Biochemist: The target is UPF0102 protein AsFPU1_2836, from Cyanophyceae.

Target sequence: MTSIGQVGEQFVAQWLLSGGWQILQQRWRSPWGEIDLIAQHYNASMVAFVEVKTRKTCNWDGGGVLAITGQKKAKIRQTAAYFLGKYTQFAELPCRFDVALVHYKPCQNNELELDTLTIKIGKSIQWQGYQLTLLDYIEAAF

Starting minibinder: SDVRADFEAVDLETVTDAEVVLLQMALIQYNRSLFQENLEDPGDAELREFVDSIFFIMADFRDDLNDAEKSKKEKRKAAKQFIKDIREAFEAHQ

This is the structural model for those sequences.
Amino acid sequence: MTSIGQVGEQFVAQWLLSGGWQILQQRWRSPWGEIDLIAQHYNASMVAFVEVKTRKTCNWDGGGVLAITGQKKAKIRQTAAYFLGKYTQFAELPCRFDVALVHYKPCQNNELELDTLTIKIGKSIQWQGYQLTLLDYIEAAF
Amino acid sequence: SDVRADFEAVDLETVTDAEVVLLQMALIQYNRSLFQENLEDPGDAELREFVDSIFFIMADFRDDLNDAEKSKKEKRKAAKQFIKDIREAFEAHQ
């Protein structure tokens, strides 16, 4: 059974691919925490560690970034450092911590069209039993 | 069954948009699993080349889908080319 959080992460993964990013890991764990998505831009020397926030409501306090506590940011940074220490081929690359804000609501229509693969900010699509919208993608959010 | 078999099983003359989307979604997951395998064995240049080939084929297809100058018919043609290119990448990896 795929959770709404997993659906949101897969949706953001398609957004990242459409932006030229290769997905390195999904739900990657350390002793201190978990990172939703880890991606590398295929022509750039950059790694992004992405927090995906998937919510039924559209109007989020503080634009989603403020909803991430200082403690959680620290755990994400620790987990990212662990990733870079384990996979040293990425250790010298600049890295960035991004936040993706996804709105969802249930949808009975599961029709898939090619434009499902071209995700744009603000565009609603039907994905795995939900209507999903990438409300914002905040680069270097912390 | 496996992702290679899924790509081989579609009929290019009758393939639907939904089948293409599902194939691409499955390919992302497969490519990620190959990348994880490559991280554990970074000296396997053949695996790295395969992972990169799949990624760049997906990137070329994405570029076609994002091209506002292309019609739906042209994008469907690109989808068929995407499937052909992936089949070729699997064959070359053997």

Structural biologist: All structures and binding effects here are computed predictions, not bench measurements.

Biochemist: Is the binder's F55Y mutant a weaker or stronger partner for the target?

Structural biologist: Apparently neither, as modelled, so Phe55 stays. On binder helix 3, either ring lies against target Leu17, Trp21, Gln22 and Tyr42. Tyrosine adds hydrogen bonds to the target backbone at Gly20 and Trp21, perhaps only repaying the cost of taking its hydroxyl out of water.

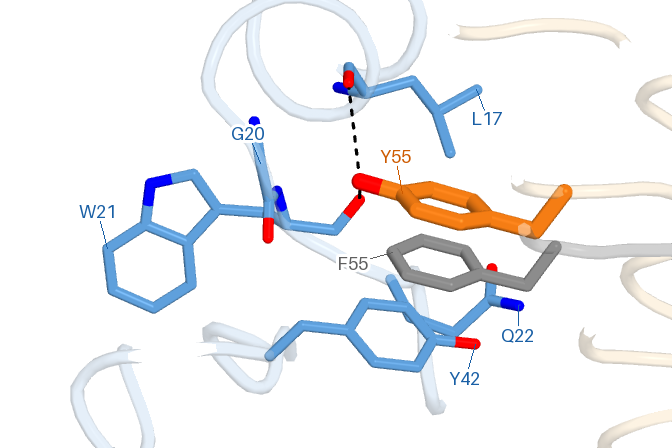
F55Y, with the old side chain gray, the new one orange, and target Leu17, Gly20, Trp21, Gln22 and Tyr42 blue. In every panel, a dashed line is a polar contact in that particular model; a bond that most other predictions lack is treated as absent in the text.

Biochemist: What do D17Y and L65Y together do to affinity?

Structural biologist: They lower predicted affinity sharply. Binder Asp17, on helix 2, originally meets target Glu113 and Leu114, while Leu65, on helix 3, meets target Leu114 and Leu117. The mutant cannot be placed reliably, and this pair alone cannot assign blame.

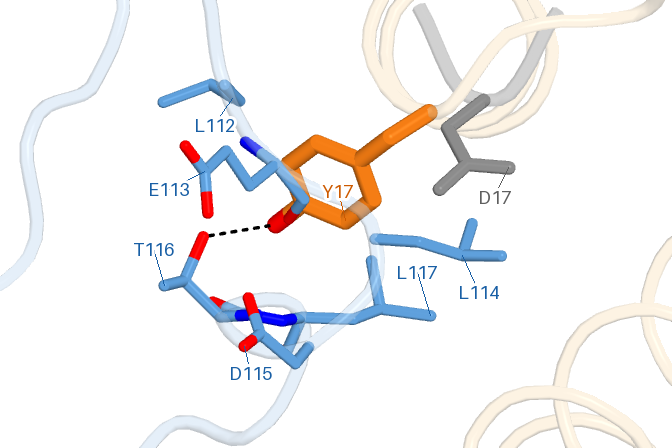
D17Y beside target Glu113 and Leu114.

Biochemist: With D17L and L39H, is binding tightened or loosened?

Structural biologist: Greatly loosened, by prediction, with no dependable bound structure. Binder Leu39, on helix 2, normally rests against target Tyr87 and Phe90. Polar histidine may suit those rings poorly, though losing the binder's Asp17 could also matter.

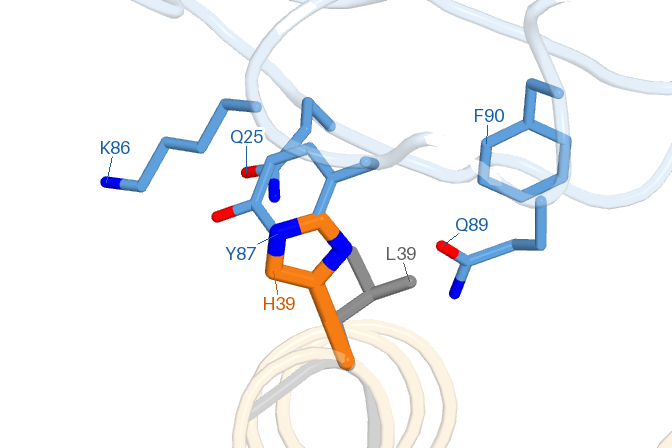
L39H, overlaid on the earlier pose, near target Tyr87 and Phe90.

Biochemist: Predict the consequence of L65Y alone for target engagement.

Structural biologist: Probably much weaker engagement, and the computed placement is uncertain. The space by target Leu114 and Leu117 seems to fit leucine but not a larger, polar-tipped ring. This mutation could by itself account for the decline when paired with D17Y.

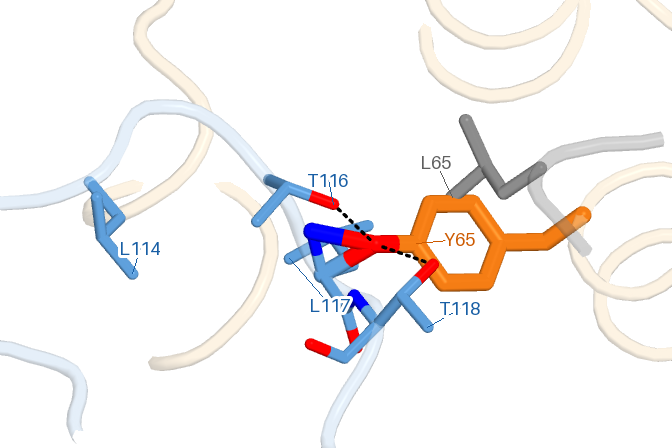
L65Y beside target Leu114 and Leu117.

Biochemist: Would F61Y with K75Q make the binder better?

Structural biologist: Probably not; it looks far worse in the prediction. Binder Phe61, on helix 3, only grazes target Leu114 and Leu117, and Lys75, on helix 4, grazes that same Leu114. With no trustworthy mutant structure, these slight contacts don't explain the loss.

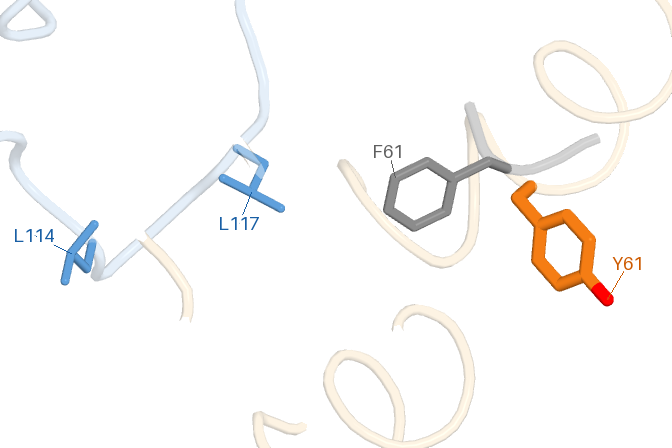
F61Y near target Leu114 and Leu117.

Biochemist: If we introduced R32I, should we expect improvement?

Structural biologist: Yes, a large improvement is expected, making this the running best. On binder helix 2, Arg32 touches target Ile23 and hydrogen-bonds to target Gln26. Isoleucine keeps the Ile23 contact, while binder Gln29 takes over the bond. A compact hydrophobic side chain plausibly covers this strand more cheaply than a flexible, charged one.

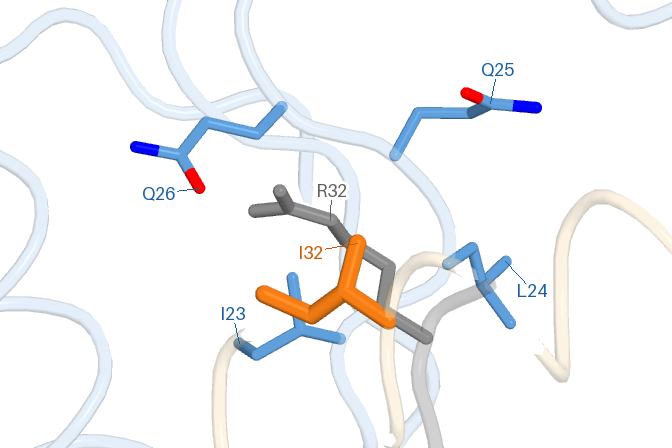
R32I against target Ile23, Leu24, Gln25 and Gln26.

Biochemist: Does adding A18L and I32M make a weaker or stronger partner?

Structural biologist: Much weaker, the prediction suggests. On binder helix 2, Ala18 touches target Leu112, and Ile32 touches target Ile23. Longer side chains might crowd either spot, but the mutant has no convincing bound arrangement to show which.

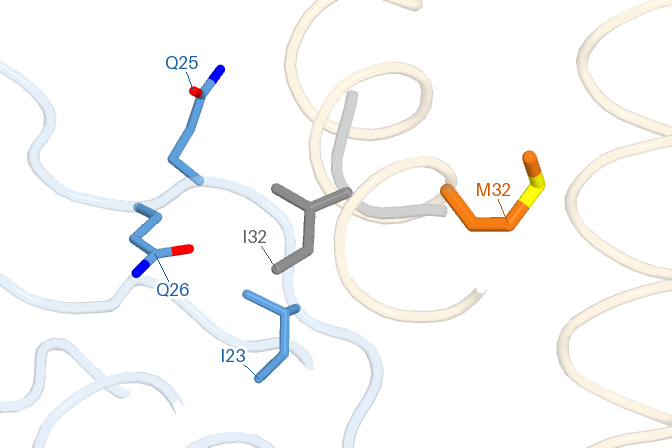
I32M, overlaid on the earlier pose, near target Ile23, Gln25 and Gln26.

Biochemist: What does F55V do to affinity?

Structural biologist: It lowers modelled affinity. Valine still reaches target Tyr42 but gives up Leu17, Trp21 and Gln22. It seems too small to span the surface that phenylalanine covers.

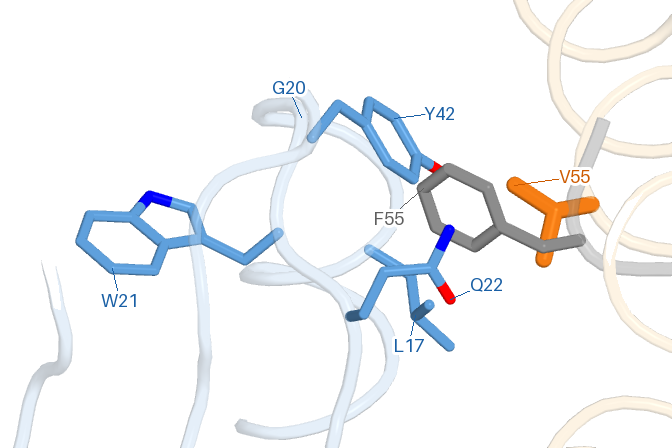
F55V with target Leu17, Trp21, Gln22 and Tyr42.

Biochemist: With M25E, is binding tightened or loosened?

Structural biologist: Seemingly neither, as computed, so Met25 stays on binder helix 2. Both side chains lean on target Trp127, and glutamate adds a hydrogen bond to it. Shifts elsewhere may cancel out: binder Leu39 gains contact with target Leu24, for instance, while binder Gln29 loses its bond to target Gln26.

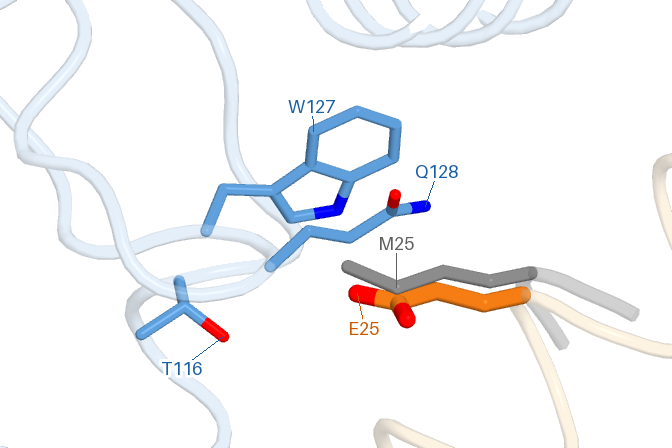
M25E near target Thr116, Trp127 and Gln128.

Biochemist: Predict the consequence of I32L with F55V.

Structural biologist: Much weaker engagement is expected. Binder Leu32 still meets target Ile23, but Val55 keeps only target Gln22 of the ring's partners, and binder Gln29 again loses its bond. The drop exceeds that of F55V alone, suggesting both mutations contribute.

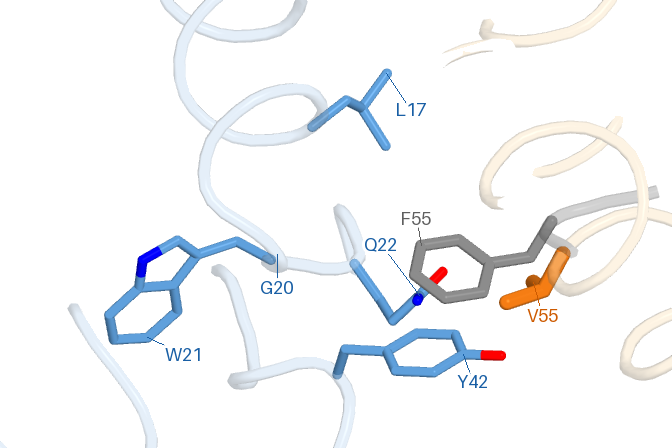
F55V amid target Leu17, Gly20, Trp21, Gln22 and Tyr42.

Biochemist: Would F55I make the binder better?

Structural biologist: Probably not; predicted binding is worse. Isoleucine retains target Gln22 but loses Leu17, Trp21 and Tyr42, and a new hydrogen bond from binder Gln36 to target Tyr87 doesn't compensate. Since tyrosine is tolerated and valine is not, a broad aromatic ring seems to matter beyond hydrophobicity alone.

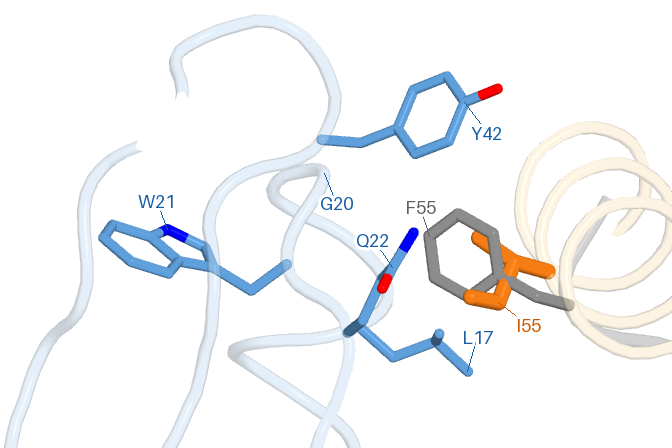
F55I with target Leu17, Trp21, Gln22 and Tyr42.

Biochemist: If we introduced R62L, should we expect improvement?

Structural biologist: Yes, a large gain is predicted, and it joins R32I in the running best. On binder helix 3, Arg62 lies against target Leu17 and Ser18 and hydrogen-bonds to their backbone. Leucine keeps both contacts without the bonds. Nonpolar packing on this target helix is probably worth more than bonds that require partly burying a charge.

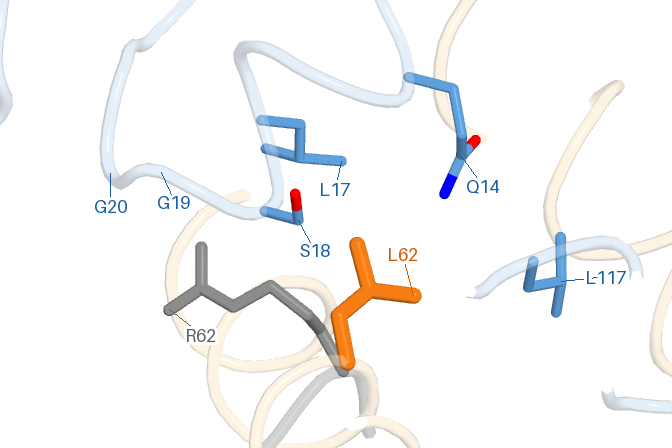
R62L beside target Leu17 and Ser18.

Biochemist: Is the mutant with Q24K and K75M a weaker or stronger partner?

Structural biologist: Far weaker, it appears from the prediction. On binder helix 2, lysine at 24 touches target Leu117 as glutamine does, and binder position 75 still only brushes target Leu114. The contacts leave this loss unexplained.

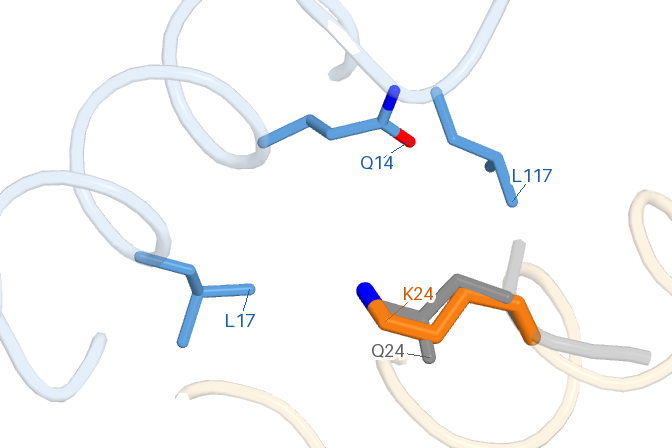
Q24K near target Gln14, Leu17 and Leu117.

Biochemist: What do Q24R and E40Y do to affinity?

Structural biologist: They lower computed affinity steeply. Binder Arg24 still meets target Leu117, but replacing Glu40, also on helix 2, removes a hydrogen bond to target Tyr87, and the new tyrosine finds no lasting partner. That loss, or positive charge at 24, could be responsible; neither mutation appears alone.

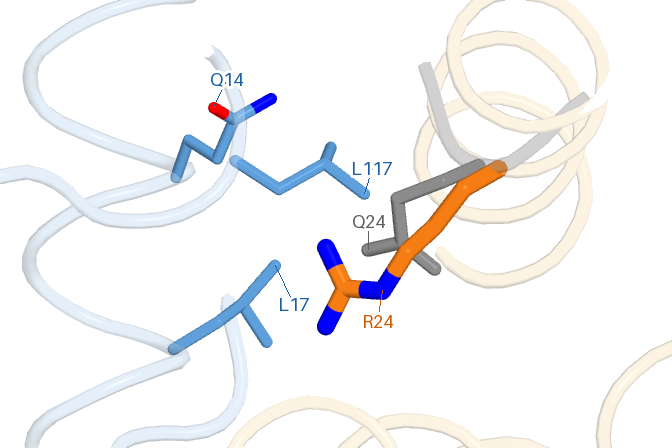
Q24R near target Gln14, Leu17 and Leu117.

Biochemist: With I32L alone, is binding tightened or loosened?

Structural biologist: Loosened, by the look of the prediction. Leucine keeps target Ile23 and even adds Leu24 and Gln25, so the contacts don't account for it. Isoleucine's branching close to the backbone may simply fit this strand better.

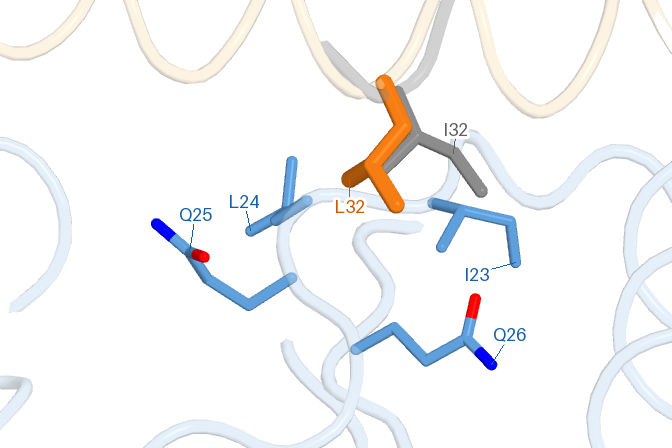
I32L against target Ile23, Leu24, Gln25 and Gln26.

Biochemist: Predict the consequence of I28L with F35N.

Structural biologist: Probably stronger engagement, as modelled, so both enter the running best. On binder helix 2, Leu28 keeps isoleucine's contacts with target Gln14 and Leu17 and adds Ala13. Binder Phe35 rests on target Gln22, Leu24 and Phe90; asparagine gives up Phe90, keeps Leu24, and hydrogen-bonds to Gln22 and the Ile23 backbone. A small amide may suit the strand's polar groups, but either mutation could supply the gain.

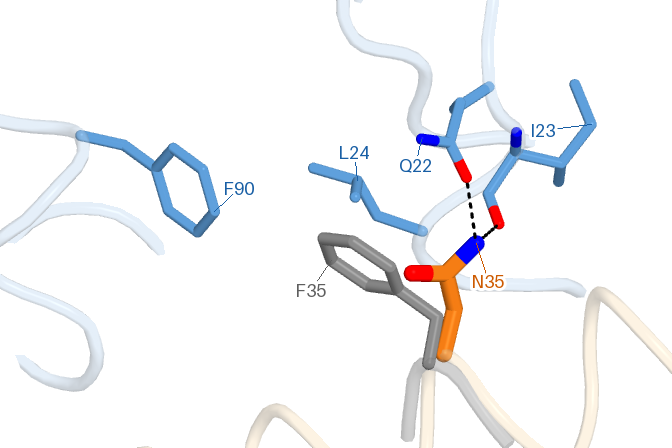
F35N with target Gln22, Ile23, Leu24 and Phe90.

Biochemist: Which design is best overall?

Structural biologist: The one carrying I28L, R32I, F35N and R62L, predicted to bind far better than the start.

Final sequence: SDVRADFEAVDLETVTDAEVVLLQMALLQYNISLNQENLEDPGDAELREFVDSIFFIMADFLDDLNDAEKSKKEKRKAAKQFIKDIREAFEAHQ

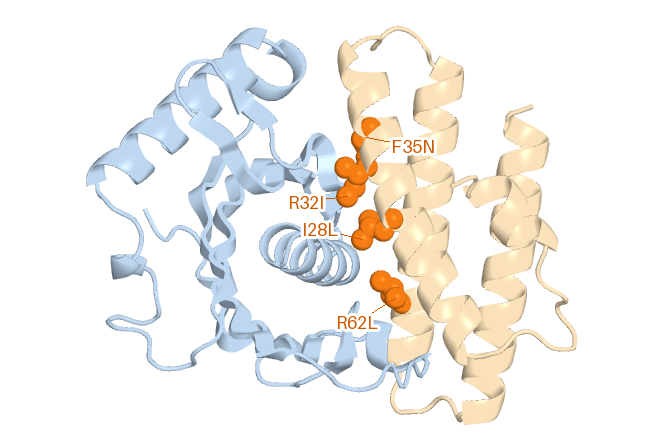
The final complex, with the target pale blue, the binder pale orange and the side chains changed from the start as orange spheres.

Biochemist: What does this target want from a binder?

Structural biologist: The predictions favor closely fitted hydrophobic side chains on helices 2 and 3: isoleucine at 32 against target Ile23, leucine at 62 against target Leu17 and Ser18, leucine at 65 against target Leu114 and Leu117, and an aromatic ring at 55 reaching target Trp21 and Tyr42. They favor binder Leu28 and Asn35 as a pair, combining helix packing with hydrogen bonds to the target strand. Position 25 accepts methionine or glutamate.

They disfavor valine or isoleucine at 55, tyrosine at 65, leucine at 32, and arginine at 32 or 62, despite its hydrogen bonds. More tentatively, from paired mutations only, they favor keeping binder Leu39 and Glu40 beside target Tyr87 and avoiding positive charge at 24.